Mutating a minibinder against an EF-hand domain-containing protein

The target is an EF-hand domain-containing protein, or possibly one domain of it.

Target sequence: MIKGRLKNGFDIILQDEAVDDFEVFEALCDLEGDDADMKQILFIYRRLLGKEQYEALKAYLTEKDGRISLTEMMEILEEILGMSNETKNS

Starting binder: DKEELEEILAELDEIEEELEEQEDEISPETAERIARRVRAILKRLGKRMKKRTMFALRLFFLFIRGSGNKFAHLIFIRKLKRAARRLQ

The predicted pose of the binder on its target:
């Protein structure tokens, strides 16, 4: 279990299986290209966080900002993926 | 410009060769060392690539950099090499 806090203050939990998930790997392979599909981004988000955390994150942003910024969601995804390796930076 | 891309491709070839020599499960120490080299390469490429391509490559990098699976790293390195070759 990997625990982290986003810059915006939201706490997340990633399961250890998330960093070894073949479906996420496949989606990332397909995402690289000229015709990136936003549905792949949504799939990656839901697969990494699970339904409950993903919905909670969106609710947190809506409460805090009144909207959910596309740019901020992309930056948050980078933060989430970056957390999987925090113990390796020692 | 073109010479820098050739240097990047040569370094990616070296990383690929090192990975091919590893056991199927690579150590955290090896993964971290490779990740540092790849991160530097991504920074050098960032000014030359489309923002969408760099975003996808960064996400992929962040996902695989901590993996002990040698195959995941090789697929990423080969994908990065192809993307760099398109800039030539």
């Amino acid at each position: 279990m990997i625990k982290g806090r986003l810059k915006n203050g939201f706490d997340i939990i990633l399961q250890d299986e998330a960093v070894d998930d073949f479906e996420v790997f496949e989606a990332l392979c397909d995402l690289e290209g000229d015709d990136a599909d936003m549905k792949q981004i949504l799939f990656i988000y839901r697969r990494l966080l699970g339904k409950e955390q993903y919905e909670a994150l969106k609710a947190y942003l809506t409460e805090k900002d009144g909207r959910i910024s596309l740019t901020e969601m992309m930056e948050i995804l980078e933060e989430i993926l970056g957390m999987s390796n925090e113990t390796k930076n020692s | 410009d073109k010479e820098e891309l050739e240097e990047i491709l040569a370094e990616l070839d070296e990383i690929e060769e090192e990975l091919e020599e590893q056991e199927d499960e690579i150590s955290p120490e090896t993964a971290e060392r490779i990740a540092r080299r790849v991160r530097a390469i991504l920074k050098r490429l960032g000014k030359r690539m489309k923002k969408r391509t760099m975003f996808a490559l960064r996400l992929f990098f962040l996902f695989i950099r901590g993996s002990g699976n040698k195959f995941a790293h090789l697929i990423f390195i080969r994908k990065l090499k192809r993307a760099a070759r398109r800039l030539q």

Every structure and binding outcome described here was computed rather than measured.

Variant 1. Leu57Ile and Phe60Leu changed the binder's third helix, where Leu57 lay against target Glu32 and Phe60 against target Phe25, Leu28 and Cys29. With the pair in place, binding rose sharply, per the model, and this variant became the running best. Both new side chains kept the same partners, so the contacts alone did not explain the gain. The smaller leucine may have fitted its hydrophobic patch more comfortably, but neither mutation was tested alone.

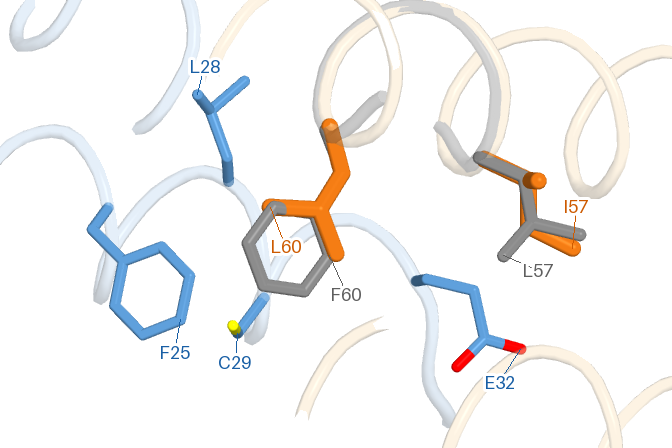
Phe60Leu and Leu57Ile beside target Phe25, Leu28, Cys29 and Glu32, with old side chains in gray, new ones in orange and target residues in blue. Dashes in these pictures mark polar contacts in a single prediction; the text follows the consensus of the predictions, so the two can differ.

Variant 2. Leu62Val and Arg65Leu in helix 3 came with Ala83Ser in helix 4. Leu62 had packed against target Glu78, Leu81 and Gly82, Arg65 had touched target Asn85 and hydrogen-bonded to the Gly82 backbone, and Ala83 had grazed target Glu32. Introducing them greatly lowered predicted affinity, and they were discarded. Val62 reached only Leu81, and Leu65 kept Asn85 but could not donate a side-chain hydrogen bond. These losses probably outweighed a new bond from Ser83 to target Glu32.

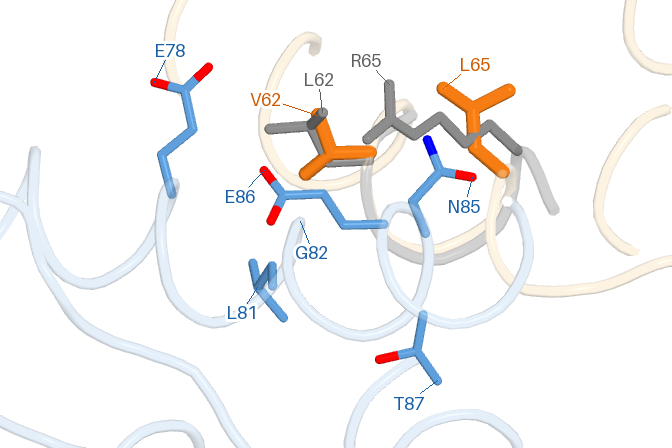
Leu62Val and Arg65Leu near target Glu78, Leu81, Gly82 and Asn85.

Variant 3. The mutations were Glu32Leu, Leu60Tyr, Arg65Tyr and Lys79Asn. The binder's own Glu32, in helix 2, had no steady target contact. Leu60 sat on the target's Phe25 patch, Arg65 bonded to target Gly82, and Lys79 in helix 4 formed a salt bridge with target Glu32 and hydrogen bonds to the backbone there and at Cys29. Owing to these changes, the modelled complex weakened severely, and the set was dropped. No reliable binding pose emerged. Crowding at position 60 and the removal of two positively charged anchors were plausible causes.

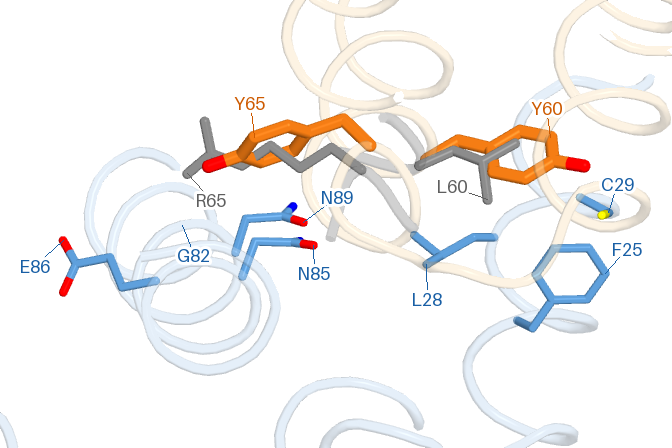
Leu60Tyr and Arg65Tyr with target Phe25, Leu28, Cys29, Gly82 and Asn85.

Variant 4. Glu32Asn, Ala56Lys and Gly66Gln were tried next. Binder Glu32 lay outside the interface, Ala56 in helix 3 nestled against target Leu31 and Glu32, and the loop residue Gly66 brushed target Asn85 and Thr87. Predicted binding fell steeply, leaving the running best unchanged. Gln66 packed against Asn85, but Lys56 kept only Leu31 and formed no salt bridge. Binder Ile57 and Arg86 also lost their hold on target Glu32, suggesting that a long side chain at 56 disturbed a close fit.

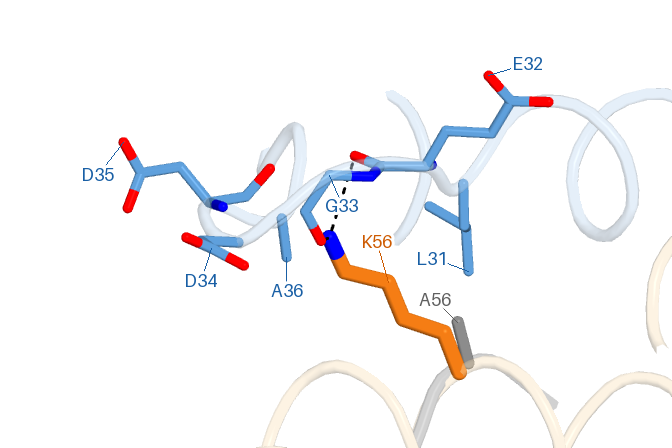
Ala56Lys beside the target stretch from Leu31 to Ala36.

Variant 5. Leu60Asp and Phe63Tyr altered the hydrophobic face of helix 3. Leu60 had covered target Phe25, Leu28 and Cys29, and Phe63 had lain among target Val19, Val24, Phe25, Leu28 and Leu81. Introducing the pair cut predicted affinity drastically, and it was not kept. The model could not place the binder with confidence. Aspartate was the likelier culprit, since burying a charge against nonpolar side chains strips away its water without supplying a partner.

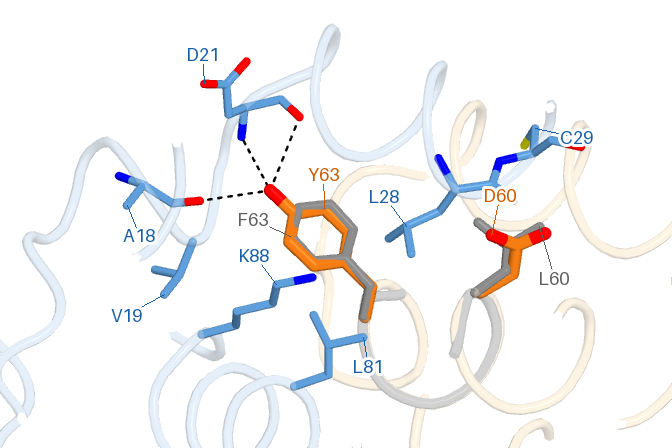
Phe63Tyr and Leu60Asp near target Val19, Leu28, Cys29 and Leu81.

Variant 6. Ile57Pro, Leu62Val, Ile64Leu and Arg65Asn all fell in helix 3. The original residues touched target Glu32, the Leu81 region, Phe25, and Gly82 with Asn85, respectively. With these mutations the complex became far weaker in the prediction, and the running best stood. There was no dependable pose to inspect. Proline lacks the backbone hydrogen that a helix needs and may have distorted the main binding helix, although shortening residues 62 and 65 could also have contributed.

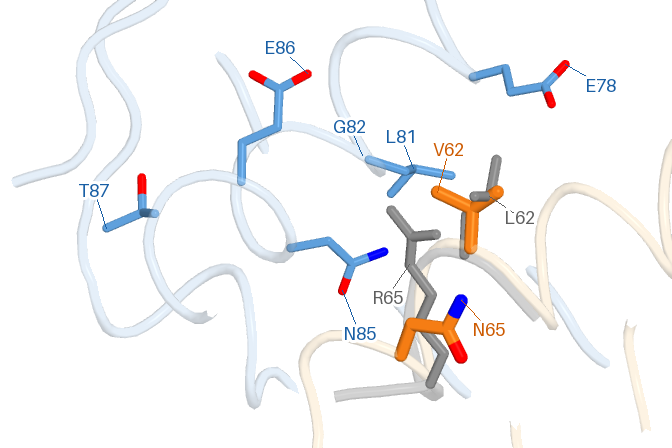
Leu62Val and Arg65Asn near target Glu78, Leu81, Gly82 and Asn85.

Variant 7. Ala31Pro and Glu32Asn changed helix 2 residues with no steady target contact, while Arg65Leu replaced the side chain bonded to target Gly82. Binding dropped, per the model, and the variant was set aside. Leu65 still touched target Asn85, but the Gly82 bond was gone, even as the backbone of binder Gly66 gained one to target Lys88. The lost arginine bond offered one explanation, and strain from a proline in helix 2 another.

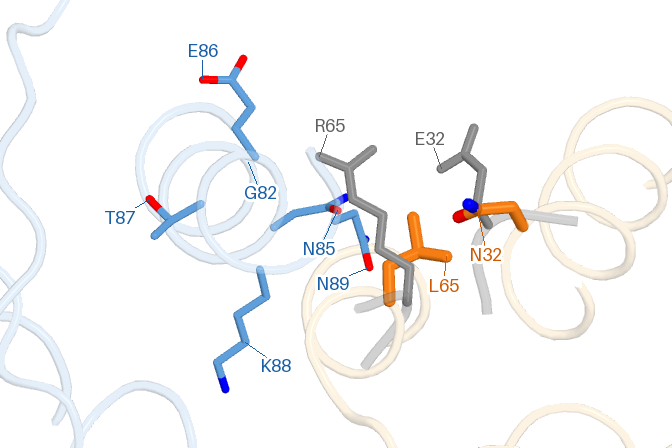
Arg65Leu and Glu32Asn, shown with target Gly82 and Asn85 through Asn89.

Variant 8. Arg58Gln and Arg65Asp replaced two helix 3 arginines, the first paired with target Glu78 and the second bonded to target Gly82. Introducing them lowered the expected affinity substantially, so neither was retained. Gln58 made no steady contact, while Asp65 found a salt bridge with target Lys88. That new pair apparently could not repay the loss of both arginines, whose positive charge suited this acidic target.

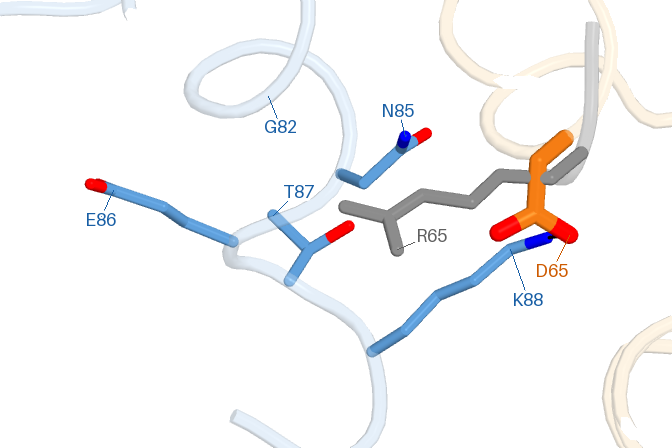
Arg65Asp among target Gly82, Asn85, Glu86, Thr87 and Lys88.

Variant 9. Leu60Ile was combined with Ala72His, Ile75Phe and Lys79Arg in helix 4. Leu60, Ala72 and Ile75 all touched target Phe25, and Lys79 held target Cys29 and Glu32. Together they left the modelled complex much weaker and were discarded. Ile60 lost Phe25 and His72 only skimmed it, although Phe75 kept it and added Cys29. Arg79 preserved the salt bridge but no longer packed against Glu32 or bonded to its backbone. Even conservative swaps seemed able to loosen the fit here.

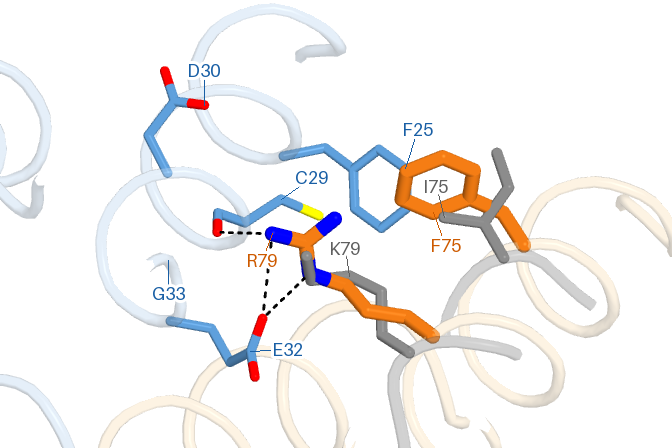
Lys79Arg and Ile75Phe beside target Phe25, Cys29 and Glu32.

Variant 10. This variant carried Glu32Leu, Phe63Ile, Arg65Leu and Ala72Ile. Binder Glu32 had no regular partner, Phe63 filled the hydrophobic pocket between target Val19 and Leu81, Arg65 bonded to target Gly82, and Ala72 touched target Phe25. Computed binding fell heavily, and the running best was retained. No trustworthy pose was found. Isoleucine may have been too short to replace the ring at 63, but the other mutations could have shared the blame.

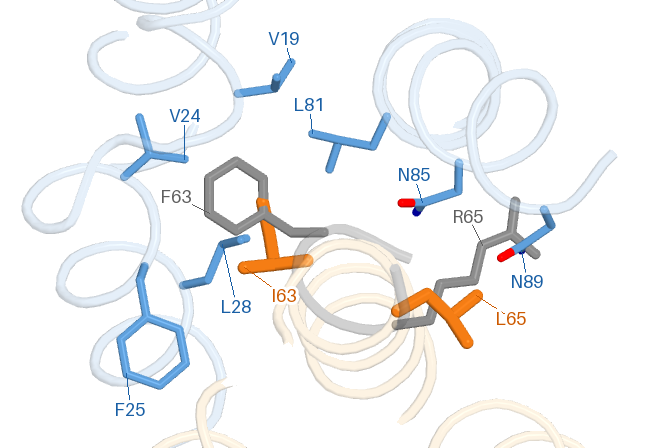
Phe63Ile and Arg65Leu with target Val19, Val24, Phe25, Leu28, Leu81 and Asn85.

Variant 11. Thr53Asp, Ile57Phe and Phe63Tyr were made in helix 3. Thr53 had just reached target Glu32, Ile57 had packed against it, and Phe63 had occupied the hydrophobic pocket. Introducing the three raised predicted affinity, giving a new running best. Asp53 had no steady contact, Phe57 stayed on Glu32, and binder Arg52 now reached target Met38. Tyr63 kept all the ring's packing and added hydrogen bonds to the target backbone at Ala18, Asp20 and Asp21, plus one from its own backbone to target Lys88. A hydroxyl meeting the pocket's polar rim was a likely source of the gain, which also strengthened the case against Asp60 in variant 5.

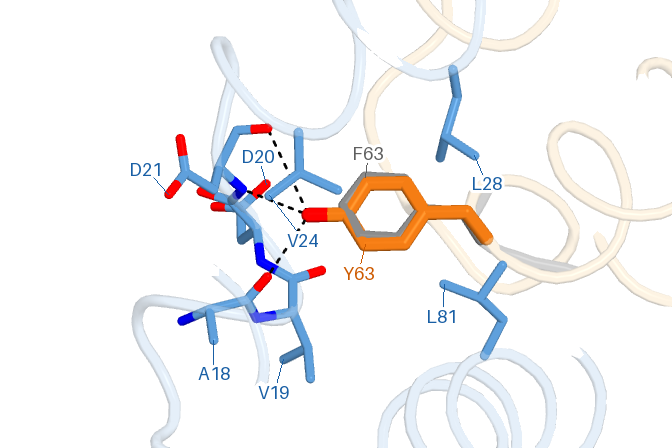
Phe63Tyr among target Ala18, Val19, Asp20, Asp21, Val24, Leu28 and Leu81.

Variant 12. Phe55Arg and Leu59Phe in helix 3 came with Ala72Tyr and Ile75Thr in helix 4. Phe55 had touched target Met74 and Glu78, Leu59 had lain among target Leu28, Leu77, Glu78 and Leu81, and the other two had met target Phe25. Owing to these mutations, the modelled complex strengthened, and all four entered the running best. Phe59 extended its packing to target Leu31 and Met74, while Tyr72 added packing on target Phe22 and a hydrogen bond to Asp20. Arg55 kept Met74, Thr75 kept Phe25, and binder Phe71 also reached Phe22. The larger rings probably helped by covering more hydrophobic surface.

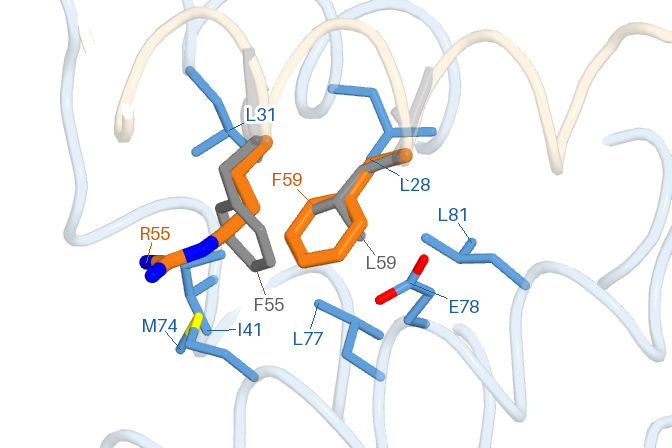
Leu59Phe and Phe55Arg near target Leu28, Leu31, Met74, Leu77, Glu78 and Leu81.

Variant 13. Arg58Phe and Tyr63Val were tried together. Arg58 had formed the salt bridge with target Glu78, and Tyr63 had filled its pocket while bonding to the backbone of target Ala18 and Asp21. Binding plunged, per the model, and the pair was rejected. Phe58 rested on Glu78 without complementing its charge, and Val63 touched only target Leu28. An underfilled pocket and missing polar bonds were the probable costs.

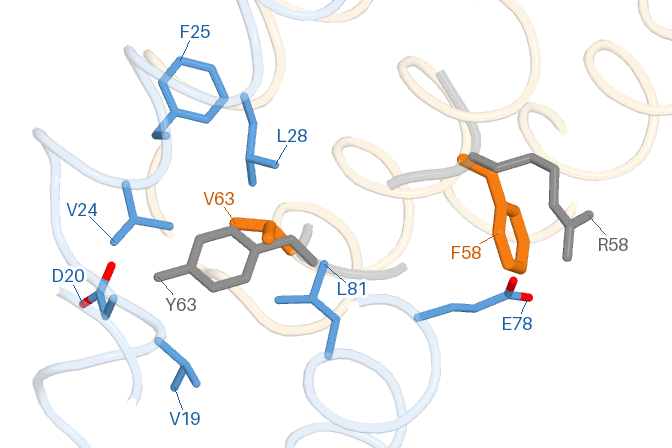
Tyr63Val and Arg58Phe with target Val19, Val24, Phe25, Leu28, Glu78 and Leu81.

Variant 14. The mutations were Asp53Ala, Arg55Tyr, Phe59Tyr and Lys79His. By now Asp53 bonded to the backbone of target Gly33, despite the like charge of target Glu32 nearby. Arg55 touched target Met74, Phe59 lay between target Leu28 and Leu77, and Lys79 paired with target Glu32. Introducing the set greatly reduced predicted affinity, and it was not carried forward. Tyr55 and Tyr59 kept their predecessors' packing, the latter adding a bond to the Met74 backbone. Ala53 lost contact, however, and His79 offered only a hydrogen bond to Glu32. Losing the salt bridge and the grip on target Cys29 may have mattered most.

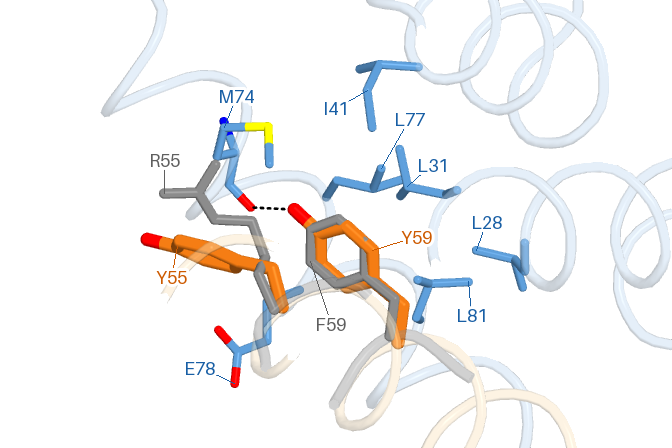
Phe59Tyr and Arg55Tyr near target Leu28, Leu31, Met74, Leu77 and Glu78.

Variant 15. Arg58Asn, Phe59Val and Tyr63Gln shortened or slimmed the partner of target Glu78 and the two rings flanking target Leu28 and Leu81. The predicted complex weakened greatly as a result, and the running best stayed. Asn58 hardly reached Glu78, and Val59 lost target Leu31 and Met74. Gln63 bonded to the backbone of target Val19 but packed against less of the pocket. Hydrogen bonding seemed a poor substitute for aromatic bulk, even with a new salt bridge from binder Arg55 to target Glu75.

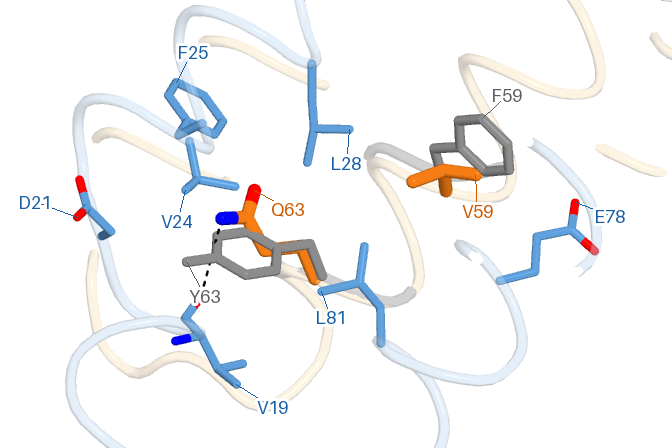
Tyr63Gln and Phe59Val among target Val19, Val24, Phe25, Leu28, Glu78 and Leu81.

Variant 16. Lys50Ser, Phe59Leu, Arg65Ala and Phe71Glu were tried next. Lys50 sat in a loop with no steady target contact, Phe59 spanned target Leu28 to Leu77, Arg65 now bonded to target Asn85, and Phe71 in helix 4 touched target Phe22. Predicted binding declined, and the mutations were dropped. Leu59 held only target Leu77, Glu78 and Leu81, while Ala65 and Glu71 lost contact altogether. Binder Arg55 gained a salt bridge to Glu78, which apparently did not offset the thinner packing.

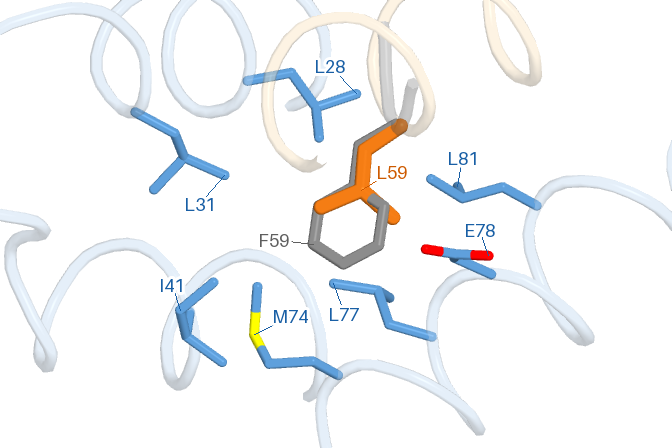
Phe59Leu near target Leu28, Leu31, Met74, Leu77, Glu78 and Leu81.

Variant 17. Phe57Val and Leu62Ala changed helix 3 residues that lay against target Glu32 and against target Glu78, Leu81 and Gly82, respectively. Introducing them lowered modelled affinity, so the running best was kept. Val57 no longer reached the target, and Ala62 packed only against Leu81, though its backbone bonded to target Asn85. Binder Arg52 traded target Met38 for Gly33 and a salt bridge with Asp35. The smaller side chains probably left the interface edges less well covered.

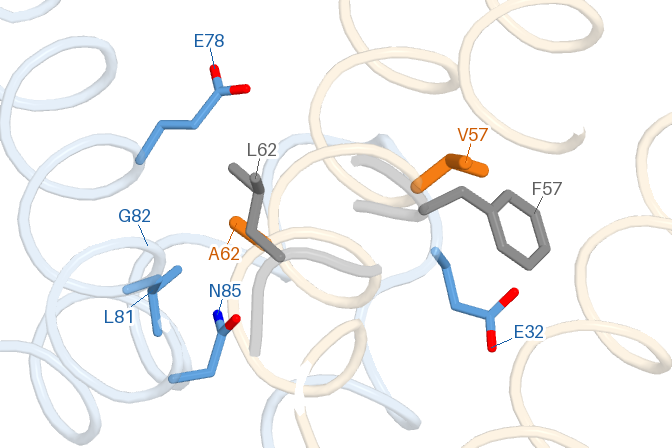
Leu62Ala and Phe57Val with target Glu32, Glu78, Leu81, Gly82 and Asn85.

Variant 18. Phe59Asn, Leu62Tyr and Tyr63Asn replaced three helix 3 residues that all packed against target Leu81, with both rings also touching target Leu28. Owing to these mutations, the complex was predicted to be far weaker, and they were discarded. The model found no convincing pose. Two small polar amides in place of the rings probably removed much of the hydrophobic core of the interface, and the effect of Tyr62 could not be separated.

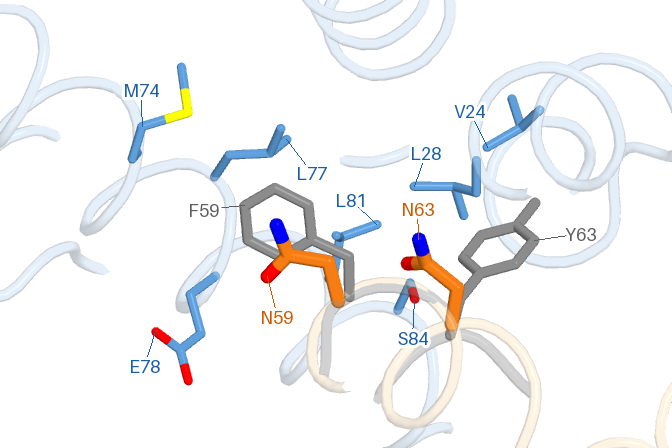
Tyr63Asn and Phe59Asn laid onto the earlier design's pose, near target Val24, Leu28, Met74, Leu77 and Leu81.

Variant 19. Phe57Leu and Phe59Arg were tried on the ring beside target Glu32 and the ring between target Leu28 and Leu77. Binding dropped sharply, per the model, and neither was adopted. Leu57 made no steady contact. Arg59 formed a salt bridge with target Glu78 and still touched Leu81, but gave up Leu28, Leu31, Met74 and Leu77. The charge pair seemingly could not replace that nonpolar packing.

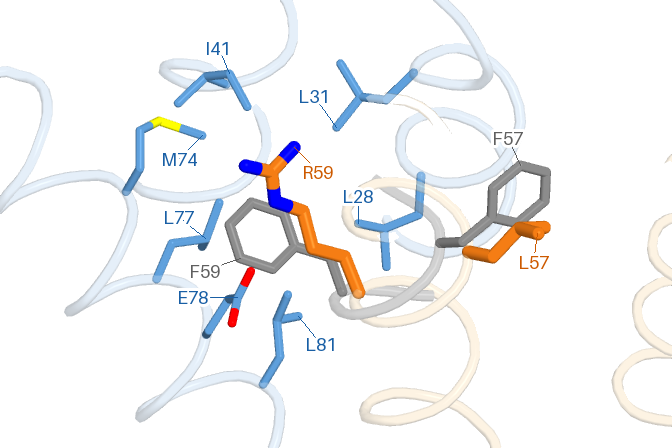
Phe59Arg and Phe57Leu, shown with target Leu28, Leu31, Met74, Leu77, Glu78 and Leu81.

The best design overall was variant 12, which built on variants 1 and 11 and was predicted to bind far better than the starting binder, with a confidently modelled interface. Relative to the start, it carried Thr53Asp, Phe55Arg, Leu57Phe, Leu59Phe, Phe60Leu, Phe63Tyr, Ala72Tyr and Ile75Thr.

Final binder: DKEELEEILAELDEIEEELEEQEDEISPETAERIARRVRAILKRLGKRMKKRDMRAFRFLFLYIRGSGNKFYHLTFIRKLKRAARRLQ

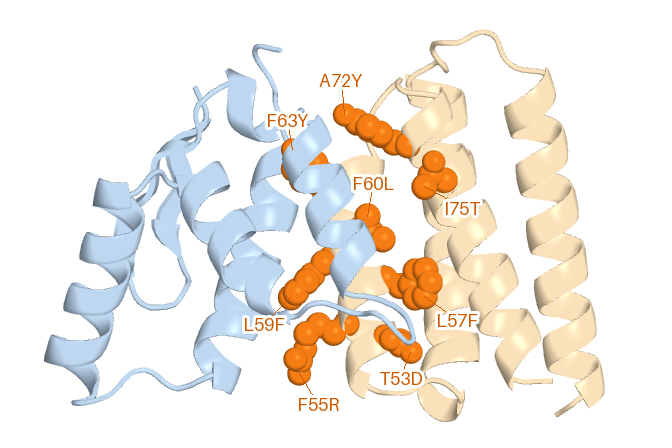
The whole final complex, with the target in pale blue, the binder in pale orange and side chains that differ from the start as orange spheres.

Against this target, the predictions favored a hydrophobic face on binder helix 3, centred on positions 59, 60 and 63. They favored phenylalanine at 59 to reach target Leu31 and Met74, leucine at 60 against target Phe25, Leu28 and Cys29, and tyrosine at 63 to fill its pocket and bond to the target backbone around Ala18 and Asp21. Around that core, the preferred binders had a small residue at 56, phenylalanine at 57, leucine at 62, and rings at 71 and 72 over target Phe22. They also kept long, positive side chains at the rim: Arg58 for target Glu78, Arg65 for target Gly82 or Asn85, and Lys79 and Arg86 for target Glu32.

The predictions disfavored variants that put charged or small polar residues in the core, shrank its rings, stripped the rim of positive charge or placed proline in a helix. A new hydrogen bond or salt bridge did not rescue variants that gave up packing. Because mutations always came in groups, each preference for a single position remains an inference.